The target is a glycosyltransferase 28 domain protein from Cyanophyceae.

Target sequence: MILVTVGTEKFPFDRLMKWINHLIQEDFINIEQEEIIIQCGSCTFIPTGVKNYSIVPSEKFKNYVEEARLIIAHCGEGTIDLLAKMNKSFILVPRSCRFGEHIDEHQLELADMMEKQGVAIARCPGDLVRFLMTPQNVELTTTPTDYYYSTTQSLEAMITAKAFE

Starting binder: MSEEERKRRRAVLAEILADIYKVFEKQGVDNEVLREAQELSEKALNGEVSLEEFEESLNKILRKAKESMNSDEIDYVETRVERILS

Here is the predicted structure of the unmutated complex.
């Protein structure tokens, strides 16, 4: 099963939904052989032939992550932290304010940090095709949470560092 | 040519544009140029452009990207794009 999540933010991430639809229509993803489950949040376009939910409760979401062969996810801190703790193949797709998908470029900044560690980052539809053919399982040495206390080595400093987001 | 070979050729064109898009994004090119590059990648993936149409559109996008660059930036972009296309 492939799990796709845009998170639950106010801004639609319809660009990713359209890319997923293209991949289905052109048979780069075969929905007759493999189920796709999409947490679509506030998206206004949903690919046809997929199981979709606006919001998935946290425990059910974790069960989908465990079951998934591949996760295609927006580049949100909480999502990355969760995926980093699991031995799964995942592709991150950053939201950008350039396309009206976020208030700022925070997800692109996270994507750059994760890419330096070898995480698959899809900025363009061709990136998704490339990564679908060769899914990568990357062991992260630094998560977004770990990054914020990289200048310190204590739990208290980690809590303080998170206040500077 | 088989259906799978035609599909792979479309994927290769889309991947070329994805690599060029990354170069453009890192250089801070105009958002219109970034959108055009993504759109061309989508069209290539969908089989909506011939190889000739792809090359013509790519050259137009490259010219637009360079309009806002100095000579050092142009040299960098041209070198990176040449490597992608070789």
């Amino acid at each position: 099963m492939i799990l796709v999540t845009v998170g639950t933010e106010k801004f639609p991430f319809d660009r990713l939904m359209k890319w997923i639809n293209h991949l289905i229509q052109e048979d780069f993803i075969n929905i007759e052989q493999e189920e796709i489950i999409i947490q679509c949040g506030s998206c206004t376009f949903i690919p046809t032939g997929v199981k979709n939910y606006s919001i998935v409760p946290s425990e059910k979401f974790k069960n989908y992550v465990e079951e998934a062969r591949l996760i295609i996810a927006h580049c949100g801190e909480g999502t990355i932290d969760l995926l980093a703790k699991m031995n799964k193949s995942f592709i991150l797709v950053p939201r950008s304010c350039r396309f009206g998908e976020h208030i700022d470029e925070h997800q692109l900044e996270l994507a750059d940090m994760m890419e330096k560690q070898g995480v698959a980052i899809a900025r363009c539809p061709g990136d998704l095709v490339r990564f679908l053919m060769t899914p990568q399982n990357v062991e992260l040495t630094t998560t977004p949470t770990d990054y914020y206390y990289s200048t310190t080595q204590s739990l208290e400093a980690m809590i303080t560092a998170k206040a500077f987001e | 040519m088989s259906e799978e070979e035609r599909k792979r050729r479309r994927a290769v064109l889309a991947e070329i544009l994805a690599d060029i898009y990354k170069v453009f994004e890192k250089q801070g090119v105009d958002n219109e140029v970034l959108r055009e590059a993504q759109e061309l990648s989508e069209k290539a993936l969908n089989g909506e452009v011939s190889l000739e149409e792809f090359e013509e559109s790519l050259n137009k996008i490259l010219r637009k990207a360079k309009e806002s660059m100095n000579s050092d930036e142009i040299d960098y972009v041209e070198t990176r794009v040449e490597r992608i296309l070789s």

All structures and changes in binding described here are computed predictions, not laboratory measurements.

## Variant 1: E15I+D30A

E15I+D30A outperforms the starting binder in silico. On binder helix 1, Glu15 lies against target Arg130 and hydrogen-bonds to it through the backbone. Ile15 gives up that bond but covers both Arg130 and target Gly126, plausibly a better nonpolar fit. Binder loop residue 30 makes no lasting contact either way, though its contribution cannot be separated out. Both swaps enter the parent sequence.

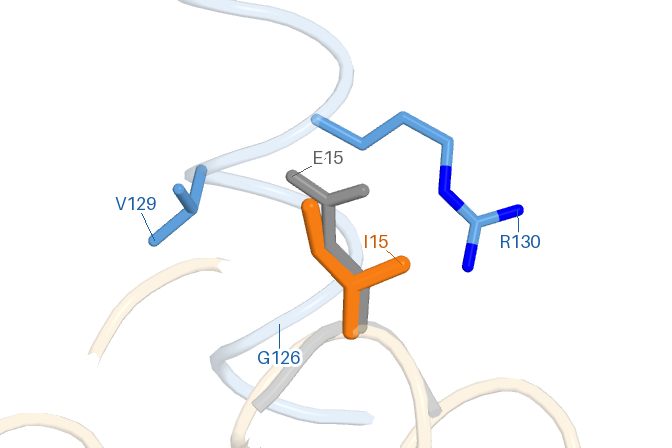
E15I near target Gly126, Val129 and Arg130, with the old side chain gray, the new one orange and target residues blue. These views use one predicted model apiece and draw its polar contacts as dashes; only those that persist from model to model count as bonds in the text.

## Variant 2: A14T+D19E

The helix 1 pair A14T+D19E is predicted to destabilize the complex. Binder Thr14 presses against target Gly126 and Val129, where alanine only grazes Gly126. Binder Glu19 keeps aspartate's charge yet loses the salt bridge to target Arg130, suggesting that length matters there. Neither swap is kept.

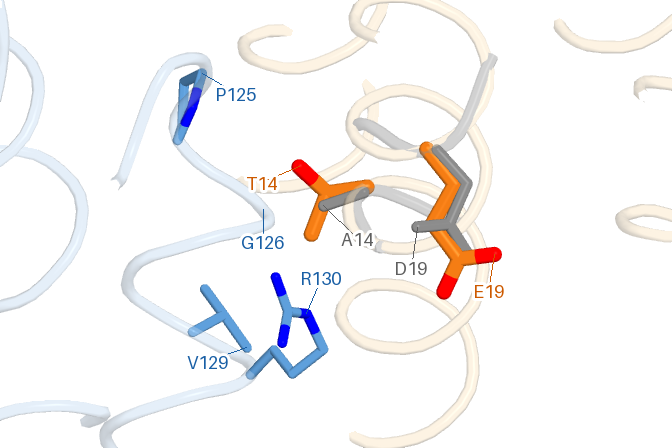
A14T+D19E beside target Pro125, Gly126, Val129 and Arg130.

## Variant 3: R10W+K22A

With R10W+K22A, the binder falls far below the parent sequence in silico. The swaps remove the helix 1 charges that pair with target Glu26 and Glu115, respectively. Either loss could matter, but this discarded variant cannot be placed reliably, so its contacts are unknown.

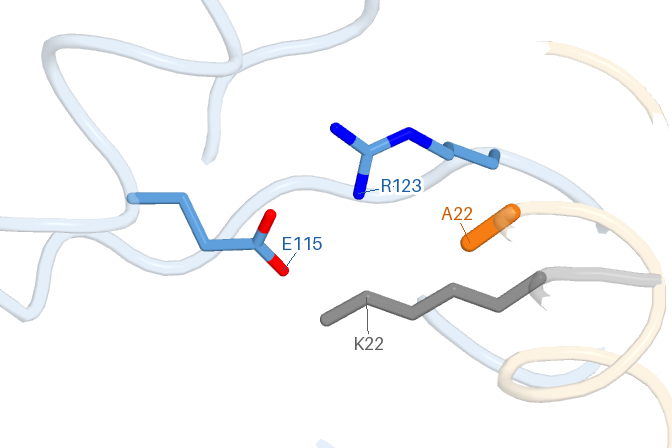
K22A with target Glu115 and Arg123.

## Variant 4: N31I+Q38E+E42Y+N46A

Together, the helix 2 swaps N31I+Q38E+E42Y+N46A are predicted to stabilize the complex. Binder Ile31 trades a hydrogen bond to target Arg98 for packing across both Arg98 and Phe99, whose aliphatic stem and ring suit a hydrophobe. Binder Glu38 turns a hydrogen bond with target Arg15 into a salt bridge and hydrogen-bonds to target Trp19.

Binder Tyr42 lets go of Trp19 but stays against target His22, while binder Ala46 loses asparagine's bond to His22 and touches target Glu26. No single swap can take the credit, and all four join the parent sequence.

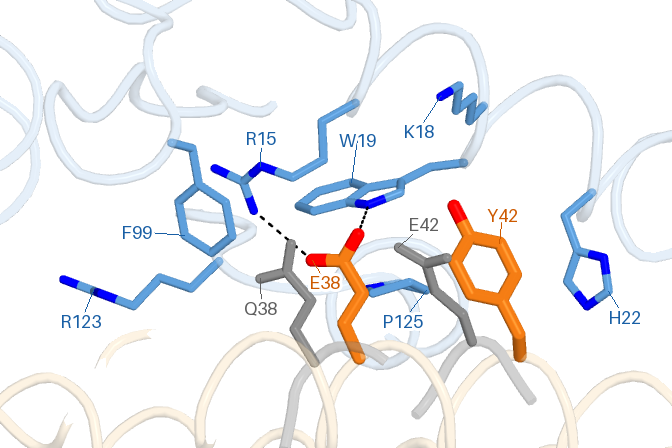
Q38E+E42Y among target residues including Arg15, Trp19, His22 and Pro125.

## Variant 5: K7F+R8M

K7F+R8M leaves predicted stability about where it was. On binder helix 1, Phe7 rests on target Asp27 and Phe28 but forfeits lysine's salt bridge and hydrogen bond to Asp27. Binder Met8 reaches target Met133, where arginine has no regular partner. New packing may simply offset the lost polar bonds, and the parent sequence stands.

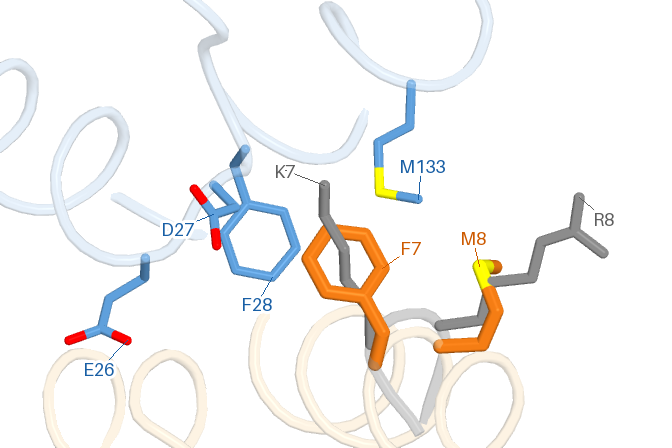
K7F+R8M near target Asp27, Phe28 and Met133.

## Variant 6: R8P+A11K+D19K+E25L

In silico, R8P+A11K+D19K+E25L underperforms the parent sequence and is dropped. Binder positions 19 and 25 lose their salt bridges to target Arg130 and Arg123. Where binder Ala11 touches target Phe28 and Met133, lysine brings a charge toward the nonpolar Val129 and Met133. Binder Pro8 has no lasting target contact but may strain helix 1.

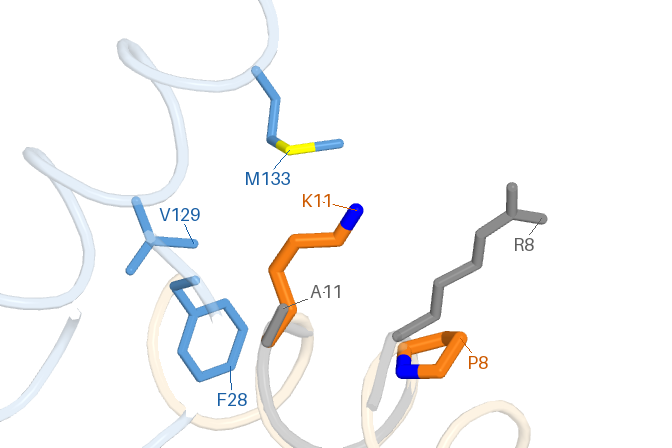
A11K+R8P with target Phe28, Val129 and Met133.

## Variant 7: R10K+A11Q+E38Q+S41A

R10K+A11Q+E38Q+S41A roughly matches the parent sequence in silico and is not adopted. Binder Lys10 preserves the salt bridge to target Glu26, while binder Gln11 and Ala41 still touch target Phe28 and Pro125, respectively. Binder Gln38 loses the bridge to target Arg15 but keeps its bond to Trp19, so charge at 38 appears dispensable in this combination.

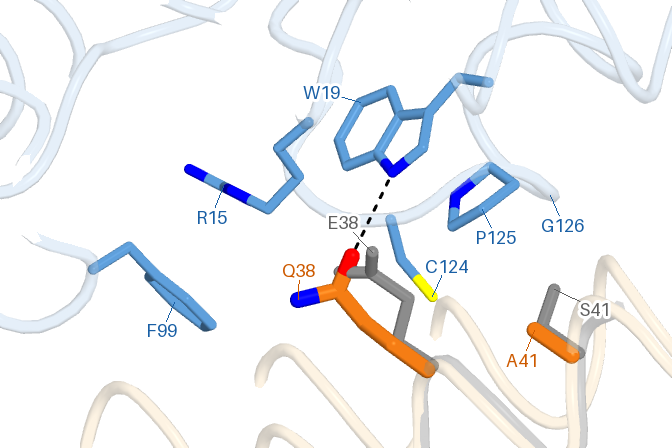
E38Q+S41A near target Arg15, Trp19 and Pro125.

## Variant 8: A14I+I15Q+Y21W+V29Y

A large destabilization is predicted for A14I+I15Q+Y21W+V29Y, which is set aside. Binder Ile14 adds bulk against target Gly126 and Val129, and binder loop residue 29 loses its backbone hydrogen bond to target Arg98. Binder Gln15 stays on target Arg130, and binder Trp21 on target Arg123 and Cys124. Salt bridges to target Asp27 and Asp112 also disappear, perhaps because the larger side chains shift the binder.

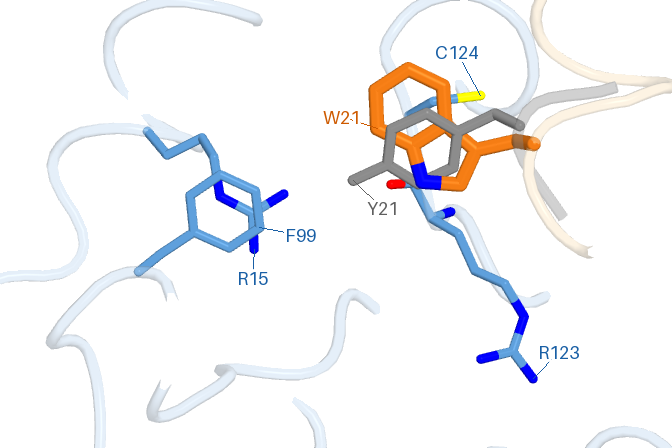
Y21W with target Arg15, Phe99, Arg123 and Cys124.

## Variant 9: K7F+L13F

K7F+L13F makes little difference in silico, so the parent sequence is retained. Binder Phe7 again exchanges polar bonds to target Asp27 for packing, and binder position 13 stays off the interface as leucine or phenylalanine. Position 7 thus seems to tolerate a ring even without Met8.

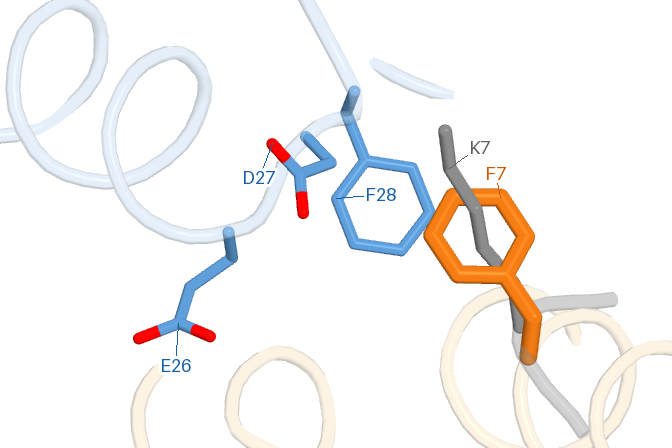
K7F beside target Glu26, Asp27 and Phe28.

## Variant 10: K7H+E38W+L45F+A46R

K7H+E38W+L45F+A46R underperforms severely in silico and is rejected. No dependable binding geometry emerges. In the parent sequence, binder Glu38 already fits among target Arg15, Trp19 and Pro125, and binder Leu45 among target His22, Phe28 and Val129. Aromatic rings could overfill these sites, though the other two swaps may also contribute.

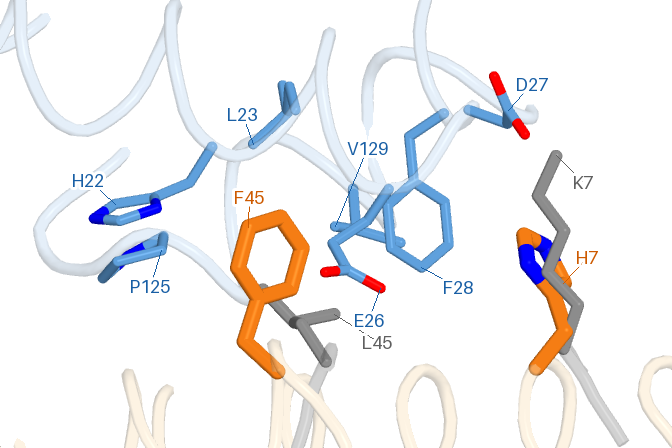
L45F+K7H with target residues including His22, Asp27, Phe28 and Val129.

## Variant 11: Y21F+S50D

Predicted stability is essentially unchanged by Y21F+S50D, and neither swap is carried forward. Binder Phe21 lies against target Arg123 and Cys124 just as tyrosine does, suggesting that the ring matters more than the hydroxyl. Binder loop residue 50 finds no consistent partner before or after.

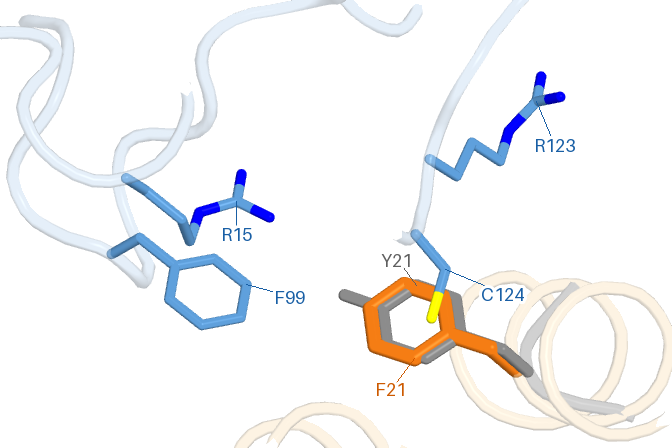
Y21F with target Arg15, Phe99, Arg123 and Cys124.

## Variant 12: A11I+V29W+Y42S+A46N

A11I+V29W+Y42S+A46N is predicted to destabilize the complex greatly. Binder Ile11, Trp29 and Asn46 retain their predecessors' contacts, with Ile11 adding target Val129. Binder Ser42, however, only brushes target His22, and binder Leu45 loses that histidine too. Uncovering His22 is a plausible cause, though not an isolated one. The parent sequence stays.

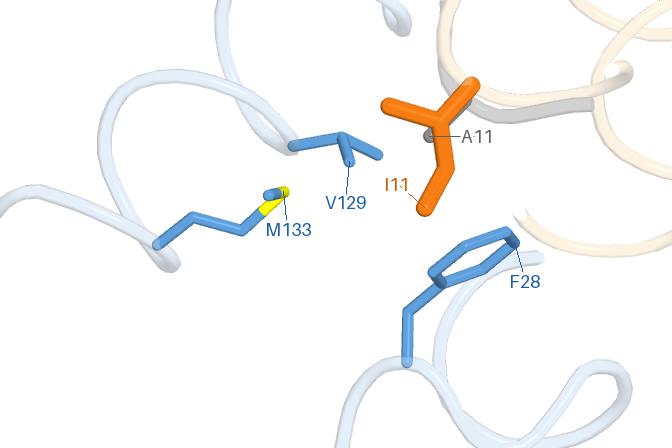
A11I against target Phe28, Val129 and Met133.

## Variant 13: A18L+I31V+E38T+A46L

By a wide margin, A18L+I31V+E38T+A46L underperforms in silico and is discarded. Its placement is uncertain, so the clues come from the parent sequence. There binder Ala18 sits against target Gly126 and Asp127, probably leaving little room for leucine. The shorter binder Val31 and Thr38 might also fall short of target Phe99 and Arg15.

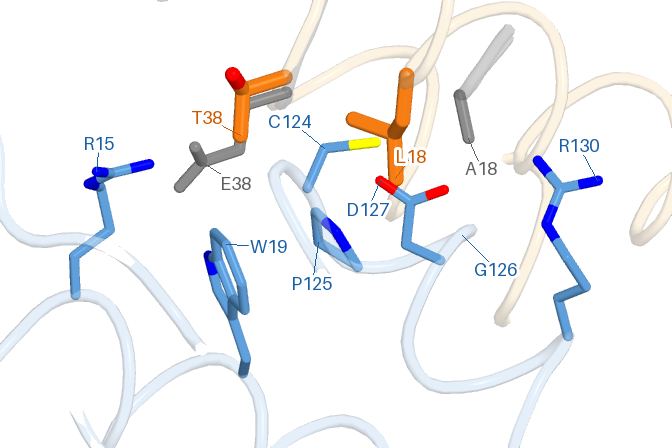
A18L+E38T laid onto the parent sequence's pose, near target Arg15, Trp19, Gly126 and Asp127.

## Variant 14: A11E+Y21M

The prediction for A11E+Y21M is a much less stable complex. Binder Glu11 leaves target Met133 and puts a carboxylate beside nonpolar Phe28 and Val129, where shedding water is probably costly. Binder Met21 keeps target Cys124 but loses the ring's contact with Arg123. Either could explain the drop, and neither is kept.

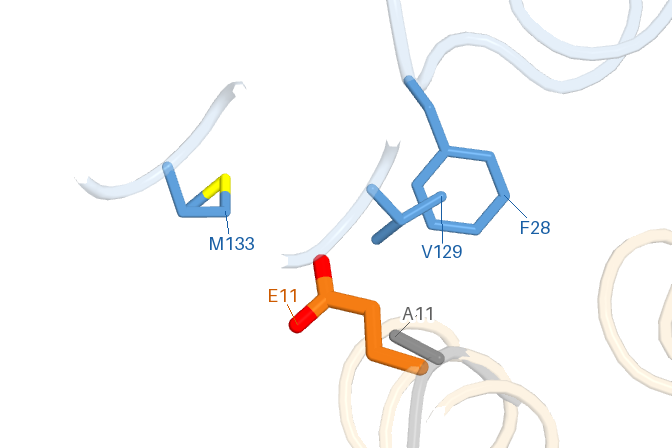
A11E beside target Phe28, Val129 and Met133.

## Variant 15: A18L+K26R+L34K+R35L

A18L+K26R+L34K+R35L heavily underperforms the parent sequence in silico and goes no further. As with the earlier Leu18 variant, the modelled complex is unreliable, which fits crowding at target Gly126 without proving it. L34K also puts a charge where binder leucine meets target Phe99. K26R conserves the charge facing target Asp112, and R35L replaces a marginal contact.

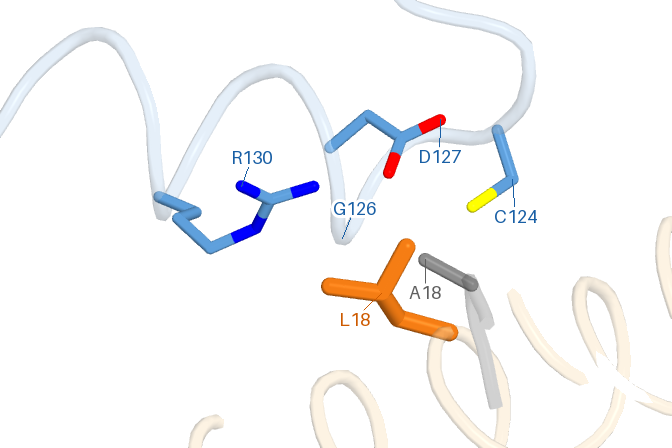
A18L with target Cys124, Gly126, Asp127 and Arg130.

## Variant 16: K22P+K26A

K22P+K26A is predicted to destabilize the complex and is not retained. The binder lysines' salt bridges to target Glu115 and Asp112 vanish, as does binder Glu25's bridge to target Arg123. Removing positive charges near Arg123 apparently does not compensate, and proline may also distort helix 1.

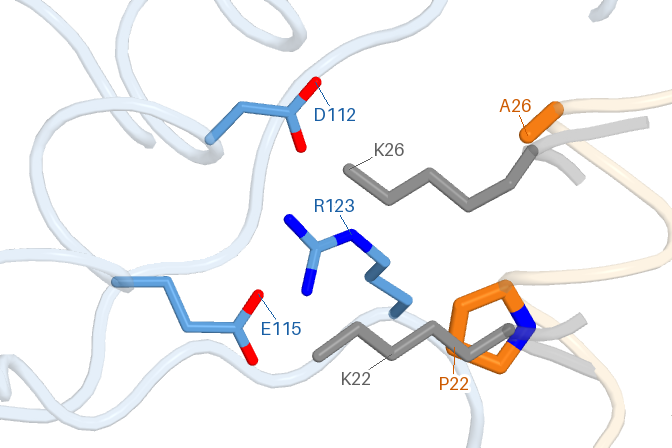
K22P+K26A near target Asp112, Glu115 and Arg123.

## The resulting design

The best design in silico is variant 4, carrying E15I+D30A+N31I+Q38E+E42Y+N46A relative to the start.

Final sequence: MSEEERKRRRAVLAIILADIYKVFEKQGVAIEVLREAEELSYKALAGEVSLEEFEESLNKILRKAKESMNSDEIDYVETRVERILS

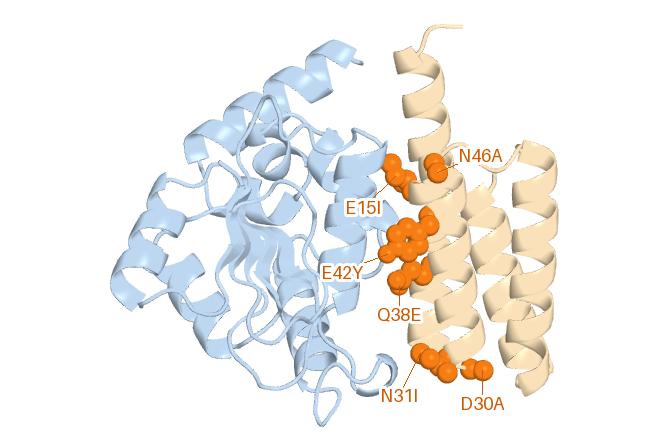
The whole final complex, with the target pale blue, the binder pale orange and side chains that differ from the start as orange spheres.

## What this target wants

The predictions favor two helices that combine nonpolar packing with matched charges, although the swaps came in groups and each position's role is inferred. On binder helix 1, they favor Ile15 against target Arg130, small residues at 14 and 18 over target Gly126, and tyrosine or phenylalanine at 21 against target Arg123. Positive binder residues at 10, 22 and 26 meet target Glu26, Glu115 and Asp112, while binder Asp19 and Glu25 meet target Arg130 and Arg123. Binder position 7 accepts lysine or phenylalanine.

On binder helix 2, the favored pattern is aliphatic residues at 31 and 34 by target Phe99, glutamate or glutamine at 38 by target Arg15 and Trp19, and binder Tyr42 and Leu45 around target His22, followed by alanine at 46. The predictions argue against binders with added bulk at 14, 18, 38 or 45, a charge at 11, a small residue at 42, proline within helix 1, or the loss of the salt bridges from 19 and 22.